Mutating a nanobody against a Hymenobacter STAS domain protein

The surface this nanobody covered was a helical face of a STAS domain-containing protein from Hymenobacter, where alanines, a leucine and a tryptophan lay alongside several arginines. Structures and binding effects here were all computed rather than measured, and may be mistaken.

Target sequence, possibly one domain of the protein: MIIFHELFPASYLLALAPAPTTTGEAELAAHLARACRSGKPAVWVDCRLLDSLSVTAAWLLWSCQQRLHRRKARLILCQVPTAVERTLQHTLAGTGTHLLIVPTLDDAAALL

Starting nanobody: QVQLVESGGGLVQAGGSLRLSCAASGFTSDDYYLWWYRQAPGKEREWVAAIDGLVGGTWYADSVKGRFTISRDNAKNTVYLQMNSLKPEDTAVYYCNVWLVEDDDTVSEYWGQGTQVTVSA

Folding the sequences together gives this model.
């Protein structure tokens, strides 16, 4: 997984892209930790370029949401492909919580 | 120097219980992810359960949901895997794996040596 980031005044954006290598999950954990420690009131995850998501990555995203909730910040996923959304729903079904998914970055910005 | 030591494995009859421990030394931060993996003979290593050391969120593979419980005691720097209703297919070497979030926001990975769990019919 290739990960790009961008800082905005009220959010930390992560853009996720597929990579030919399979070792992206520890790298995702590092980028999510940086986003969580940034102090931003929101972390945005743009999934537009993904065709799939690993079960580990789904749990890392959920874990990031839990970490952000401790400081009343939000994780917002956007532009999530259907296959990725199915993986999120299946993986997280037993948690009693859901990730916040909106269609676009503009929709994520409107929630601030 | 970070070290992880698993313990609590052994031989148990089907339907029985075991409690595995993963004791960590060489770090005291709660900012980690801990994974339990298992590997049966002739099979690939598979993920079993995970815990977020900072917030305590837990997650389980479908094959162990409702039977296994992961928990932490950050004061003792130890994570536990309570295994109930054990089945012969749970027979494996169990490993703990830690992803430690460092102060510079990098992730360091550590593995324990493993502990054998054998479930007889």
């Amino acid at each position: 997984m290739i990960i790009f980031h961008e800082l905005f005044p009220a959010s930390y954006l992560l853009a996720l892209a597929p990579a030919p290598t399979t070792t992206g999950e520890a790298e995702l954990a590092a980028h999510l930790a940086r986003a969580c420690r940034s102090g931003k009131p929101a972390v945005w995850v743009d999934c537009r370029l993904l065709d799939s998501l690993s079960v580990t990555a789904a749990w890392l995203l959920w874990s990031c949401q839990q970490r952000l909730h401790r400081r009343k910040a939000r994780l917002i996923l956007c532009q999530v492909p259907t296959a990725v959304e199915r993986t999120l729903q299946h993986t997280l079904a037993g948690t009693g919580t859901h990730l916040l998914i909106v269609p676009t970055l503009d929709d994520a910005a409107a929630l601030l | 120097q970070v070290q992880l030591v698993e313990s609590g494995g052994g031989l148990v009859q089907a339907g029985g219980s075991l409690r595995l421990s993963c004791a960590a030394s060489g770090f005291t931060s709660d900012d980690y992810y801990l994974w339990w993996y298992r590997q049966a003979p002739g099979k690939e290593r598979e993920w079993v359960a995970a815990i977020d050391g900072l917030v305590g969120g837990t997650w389980y593979a479908d094959s162990v949901k409702g039977r296994f419980t992961i928990s932490r005691d950050n004061a003792k720097n130890t994570v536990y895997l309570q295994m109930n209703s054990l089945k012969p297919e749970d027979t494996a070497v169990y490993y703990c794996n830690v992803w430690l979030v460092e102060d510079d926001d990098t992730v360091s990975e550590y593995w324990g040596q493993g502990t054998q769990v054998t479930v007889s019919a």

Numbering is sequential along each chain, not an antibody scheme. Every mutation was in the binder, and each mutant was built on the baseline, meaning the best design up to then.

1. D52N+D105E. In CDR2, D52 lay against target W59, hydrogen-bonded to S63 and formed a salt bridge with R67. In CDR3, D105 touched target R34 and paired with R37. Relative to the baseline, the mutations made a far poorer predicted binder, with no reliable binding geometry. Asparagine removed a charge and glutamate lengthened a side chain, so either could have upset an arginine pairing.

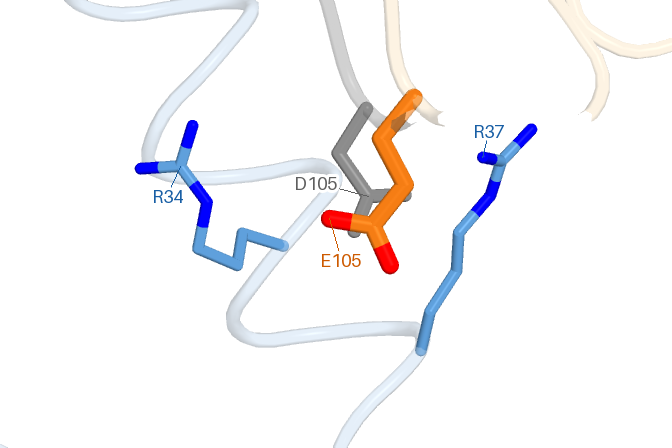
D105E overlaid on the earlier pose near target R34 and R37, with the old side chain gray, the new one orange and target residues blue. Here and below, any dashes link polar atoms that lie close in one sampled model; some don't hold up in repeat predictions, and the text doesn't count them.

2. D31Q+Y33S. Both sat in CDR1, where D31 formed salt bridges with target R37 and R67, and Y33 rested against target W59, L60 and R67. What the pair produced was much weaker predicted binding, and the complex could not be modelled with confidence. A charge and an aromatic ring had gone together, so their costs could not be separated.

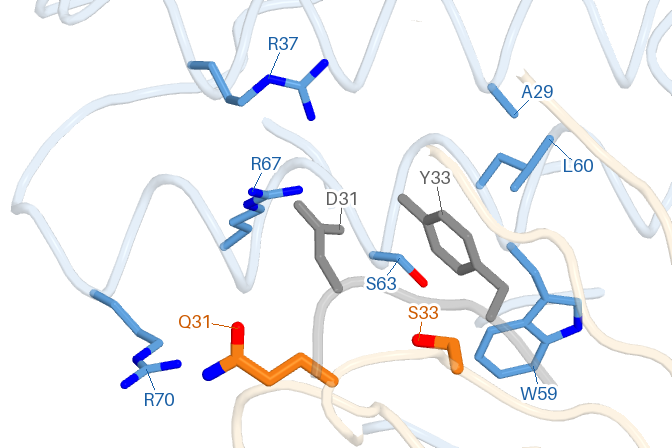
D31Q+Y33S near target R37, W59, L60 and R67.

3. V101I+S108D. In CDR3, V101 touched target A33, while S108 had no lasting contact. The computed affinity came out ahead, and this became the baseline. I101 still met A33, and D108 stayed off the target. Isoleucine may have covered the alanine better, or the acid may have suited an arginine-rich surface from a distance, but the contacts did not say which.

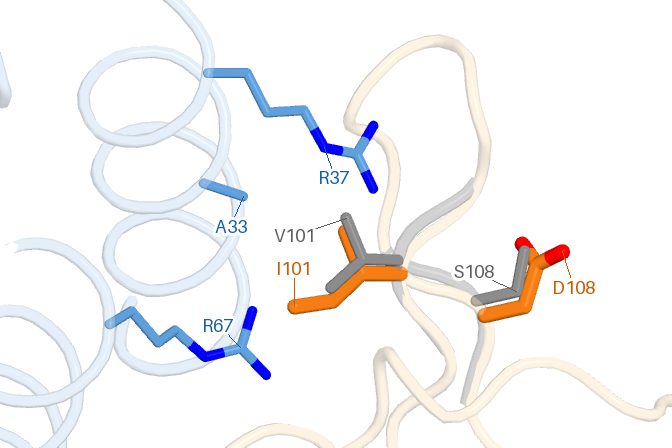
V101I+S108D with target A33, R37 and R67.

4. Y32S+D52N. Y32 in CDR1 only grazed target R67, while D52 engaged target W59, S63 and R67. With these mutations in place, predicted binding fell sharply, and no dependable pose emerged. D52N had now appeared in two heavy losses, which cast suspicion on the missing charge, although Y32 might also have supported its loop.

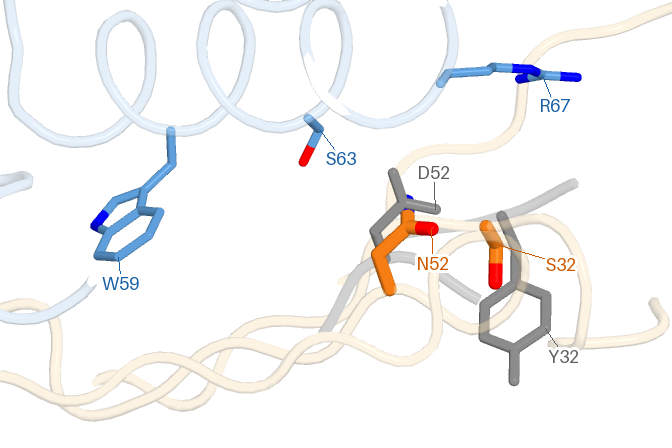
Y32S+D52N near target W59, S63 and R67.

5. D103T. This CDR3 aspartate merely brushed target R37. By the model's reckoning, the mutant was about as good a binder as the baseline, and it was not kept. Threonine brushed R37 too, and binder D52 lost its contact with target W59. An acid so loosely associated with an arginine apparently contributed little.

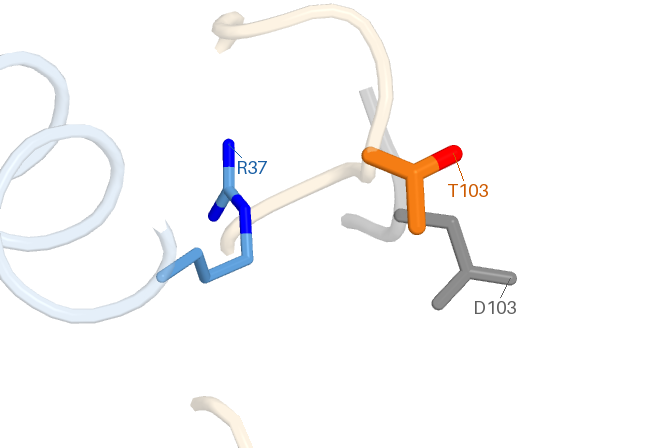
D103T beside target R37.

6. A50D+I51F. In CDR2, A50 sat against target W59, which I51 scarcely reached. Compared with the baseline, this was a much poorer binder in the prediction. Neither new residue held a contact. Binder Y33 and D52 lost target W59, and binder W59 lost target V55, although binder W35 gained target L60. A charge beside the tryptophan could have been costly to bury, or phenylalanine could have distorted CDR2.

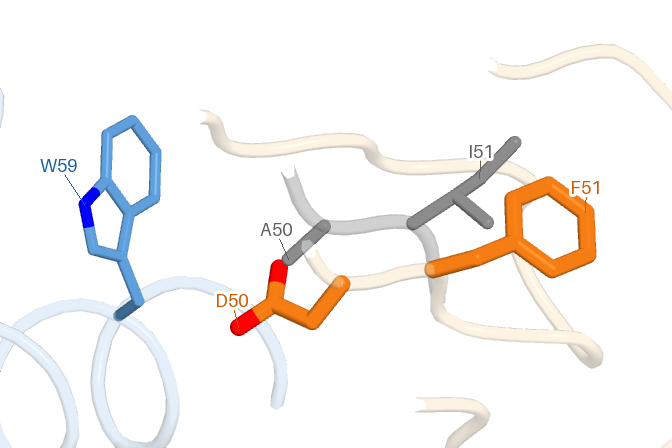
A50D+I51F beside target W59.

7. Y33N. The tyrosine spanned target W59, L60, S63 and R67. Replacing it produced far weaker computed binding, with no trustworthy placement of the nanobody. A small polar amide probably could not cover the surface that the broad ring had filled.

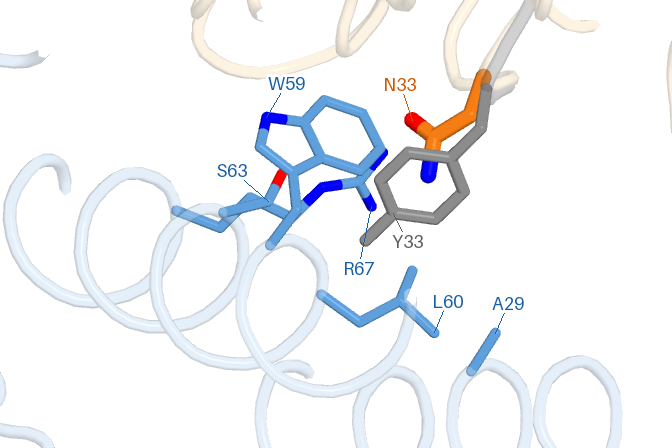
Y33N overlaid on the earlier pose among target A29, W59, L60, S63 and R67.

8. V55I. This CDR2 valine lay against target Q66, R67 and R70. Set against the baseline, the mutant's predicted affinity came out ahead, so it was carried forward. Isoleucine kept all three neighbours and added a backbone hydrogen bond to R70. Binder W59 gained target W62 and S63, and binder W35 gained target L60, while binder Y33, W35 and A50 lost target W59. The extra carbon likely fitted well along the long polar side chains, whose stems are hydrocarbon, and shifted the interface a little.

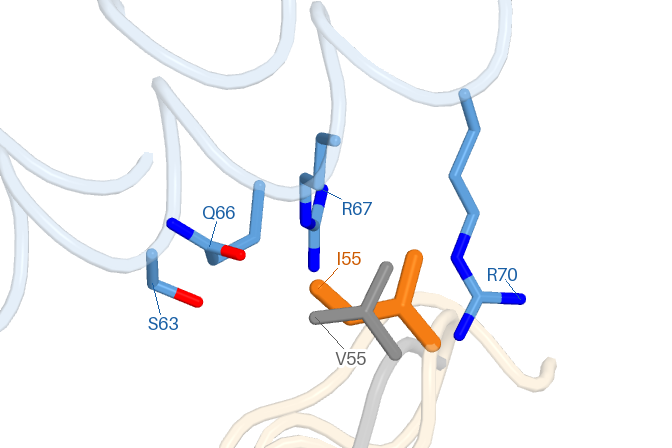
V55I with target S63, Q66, R67 and R70.

9. Y33H. In the new baseline, Y33 touched target A29, L60 and S63. With histidine there, modelled binding dropped steeply. H33 retained only L60. Among other shifts, binder W59 traded target W62 and S63 for V55, and binder I101 lost target A29 but gained a backbone hydrogen bond to R37. Aromaticity alone seemed insufficient when the ring was smaller and more polar.

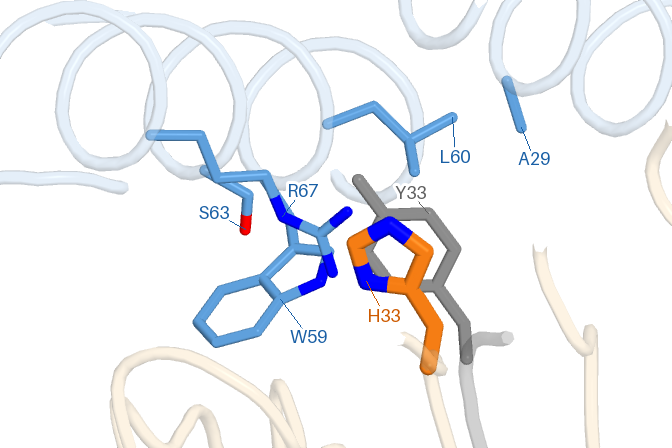
Y33H among target A29, W59, L60, S63 and R67.

10. Y33D+D103W. Y33 covered target A29, L60 and S63, and D103 now made a backbone hydrogen bond with target R34. The model rated this mutant a much weaker binder than the baseline and could not settle on a pose. Given the earlier replacements of Y33, an acid beside the leucine was the likelier cause, though the bulky tryptophan could have contributed.

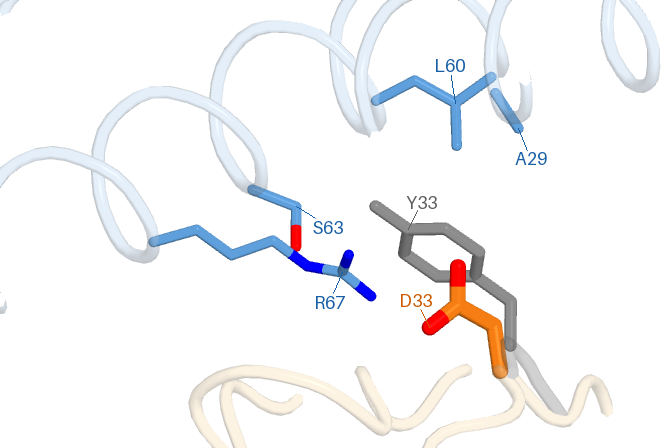
Y33D overlaid on the earlier pose near target A29, L60, S63 and R67.

11. D52L+D105R. D52 bonded to target S63 and R67, while D105 now formed its salt bridge with target R34. Relative to the baseline, the mutations made a far poorer predicted binder, whose position was uncertain. Leucine could make neither polar bond, and arginine brought a positive charge toward another, so both were plausible liabilities.

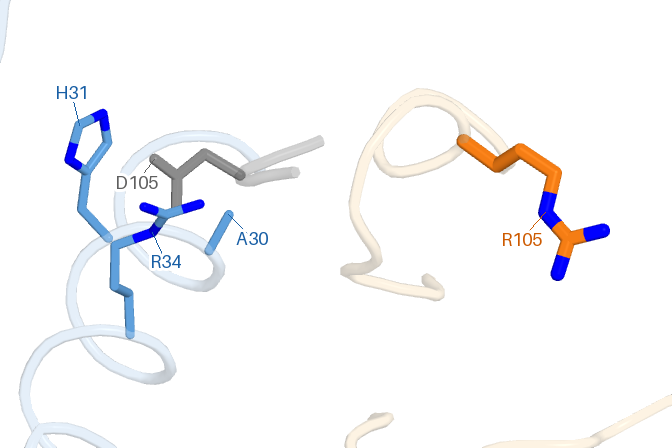
D105R overlaid on the earlier pose near target A30, H31 and R34.

12. V107N. This CDR3 valine nestled against target A26 and A30. What the mutation produced was much weaker modelled binding. Asparagine only skimmed A26, and binder D105 sat less closely against target R34. Gains elsewhere, including binder I101 reaching target A33, did not compensate. Alanine side chains offer an amide no hydrogen bonds, so this patch probably needed a nonpolar partner.

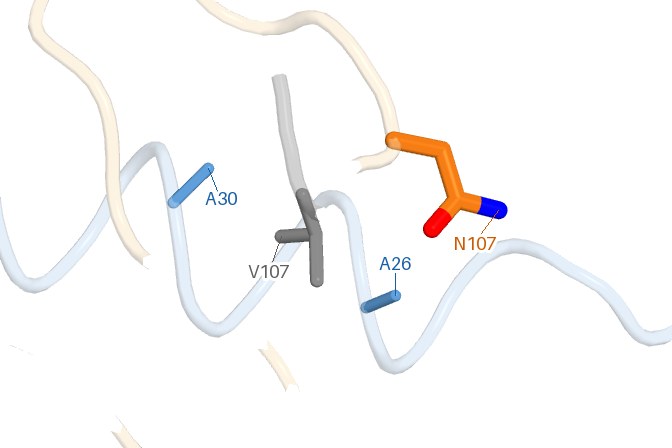
V107N beside target A26 and A30.

13. L54W+I101K. L54 in CDR2 leaned on target R67, and I101 on target A29 and A30. The predicted affinity came out far behind the baseline's, without a credible pose. Tryptophan may have been too bulky, or lysine unwelcome among alanines flanked by arginines. Neither was tested alone.

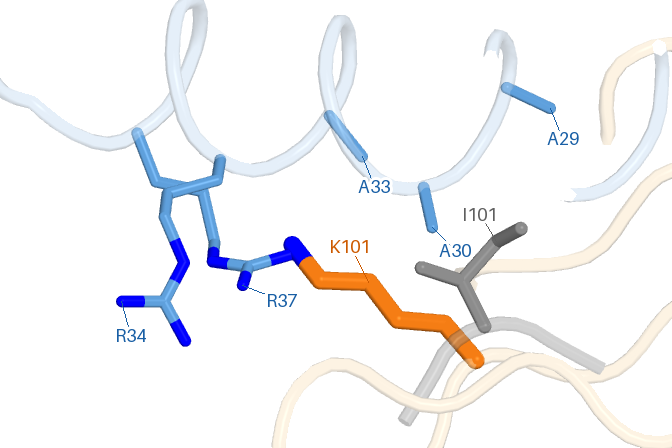
I101K overlaid on the earlier pose near target A29, A30, A33, R34 and R37.

14. Y33S. The tyrosine's contacts were still target A29, L60 and S63. With serine in place, computed binding fell a long way, and the arrangement of the complex was unresolved. This time no second mutation was involved, and the result suggested that a hydroxyl without the ring was inadequate.

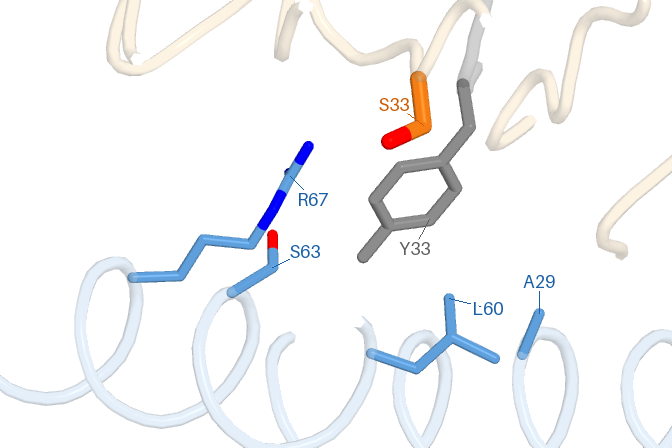
Y33S near target A29, L60, S63 and R67.

15. D52Q. The aspartate held a hydrogen bond to target S63 and a salt bridge to R67. By the model's reckoning, the mutant was a far weaker binder than the baseline. Glutamine made only glancing contact with both. This single change suggested that the site needed a short, negatively charged side chain, consistent with the paired mutants carrying asparagine or leucine.

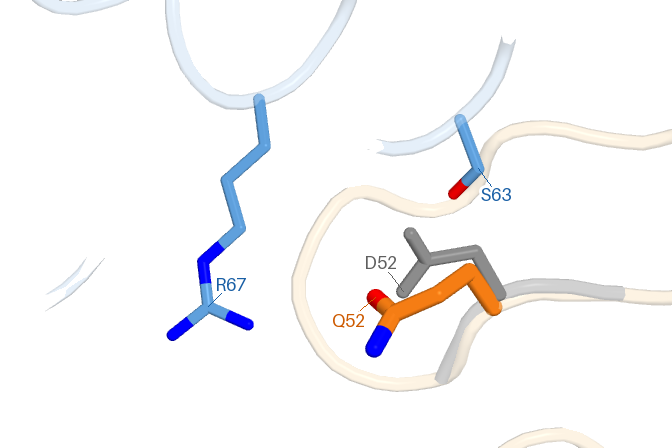
D52Q beside target S63 and R67.

16. V107R. The valine covered target A26 and A30. Against the baseline, arginine made this a much poorer predicted binder. R107 hardly reached target A26, E27 or A30 and formed no salt bridge with the glutamate, while binder D105 lost its own with target R34. As with asparagine, the likely problem was giving up a compact hydrophobic contact.

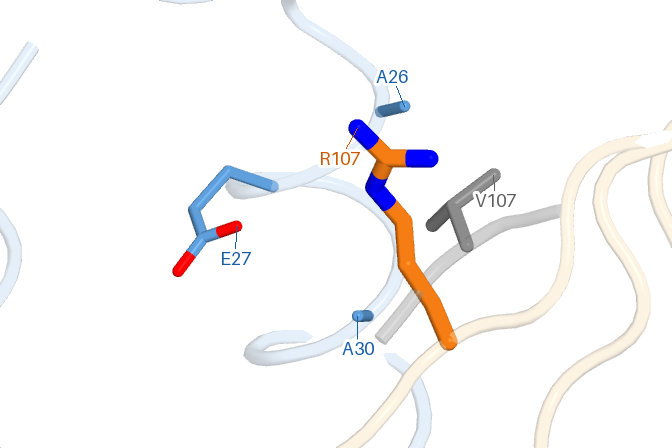
V107R near target A26, E27 and A30.

17. Y33F+I55T. Y33 touched target A29, L60 and S63, while I55 lay along target Q66, R67 and R70, with a backbone hydrogen bond to the last. Together the mutations produced far weaker computed binding. F33 kept L60 and S63 and exchanged A29 for R67, whereas T55 touched only R70 and lost the hydrogen bond. That pointed toward the smaller, polar threonine, but the missing tyrosine hydroxyl could also have mattered.

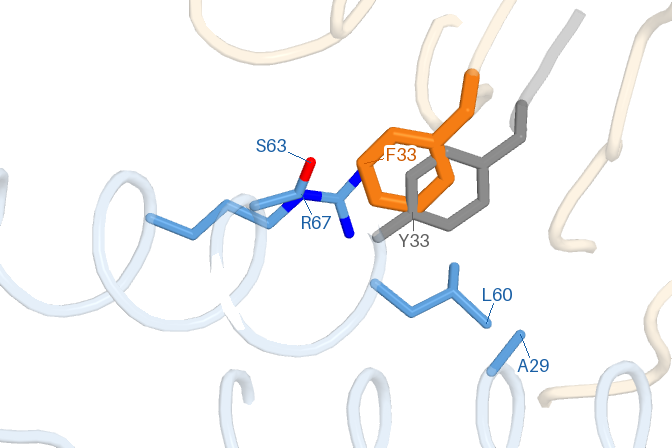
Y33F among target A29, L60, S63 and R67.

18. G53A+D105G. G53 in CDR2 had no persistent contact, and D105 lay against target R34 in a salt bridge. The mutant's predicted affinity came out ahead, making it the baseline. A53 stayed off the target, and G105 only brushed target A30, R34 and R37. Binder W47, in the framework, gained a hydrogen bond to target T56, and E102 a backbone one to target R37. Binder I101 moved from target A29 to A33, while binder Y33 lost target A29 and W35 lost target L60. Alanine may have steadied CDR2, or glycine may have let CDR3 resettle. Either way, this salt bridge was dispensable in this combination.

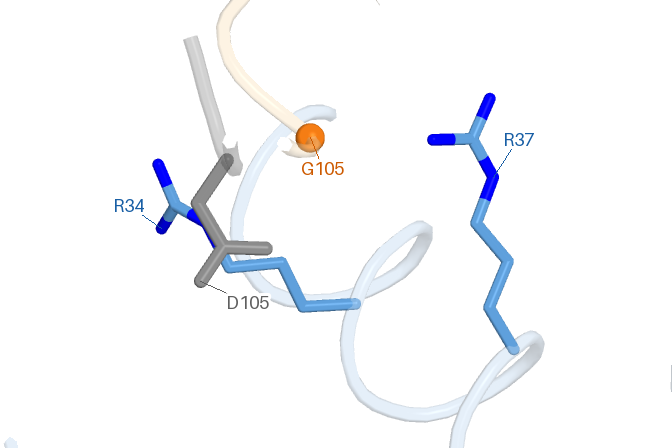
D105G near target R34 and R37, with the old binder overlaid on the new pose.

The best design overall carried G53A+V55I+V101I+D105G+S108D. It was predicted to bind far better than the starting nanobody, with a confidently modelled interface.

Final nanobody: QVQLVESGGGLVQAGGSLRLSCAASGFTSDDYYLWWYRQAPGKEREWVAAIDALIGGTWYADSVKGRFTISRDNAKNTVYLQMNSLKPEDTAVYYCNVWLIEDDGTVDEYWGQGTQVTVSA

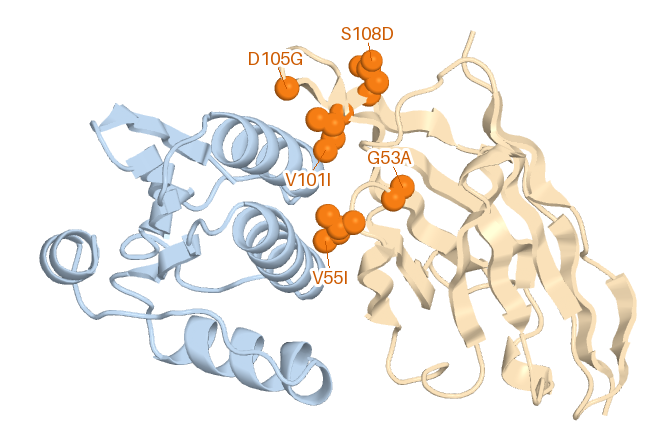
The whole final complex, with the target pale blue, the binder pale orange and side chains that differ from the start as orange spheres.

The predictions favored a binder with tyrosine at 33, over target L60 and S63, and aspartate at 52, bonding to target S63 and R67. They also favored branched hydrophobic side chains: isoleucine at 55 along target Q66, R67 and R70, and valine at 107 on the target's alanines. Isoleucine at 101 suited that patch too, though it was never isolated. Binder D31 bridged target R37 and R67, and binder W35, W47, W59 and W99 covered the two helices, but none of these was tested singly.

The predictions argued against smaller polar residues at binder position 33, losing the acid at 52, and polar or charged residues at 107. Every mutant that added a positive charge also fared much worse, though most carried a second change. Acids were not equally valuable on this arginine-rich face: those at 103 and 105 could be given up in some mutants, while the one at 52 appeared to need keeping.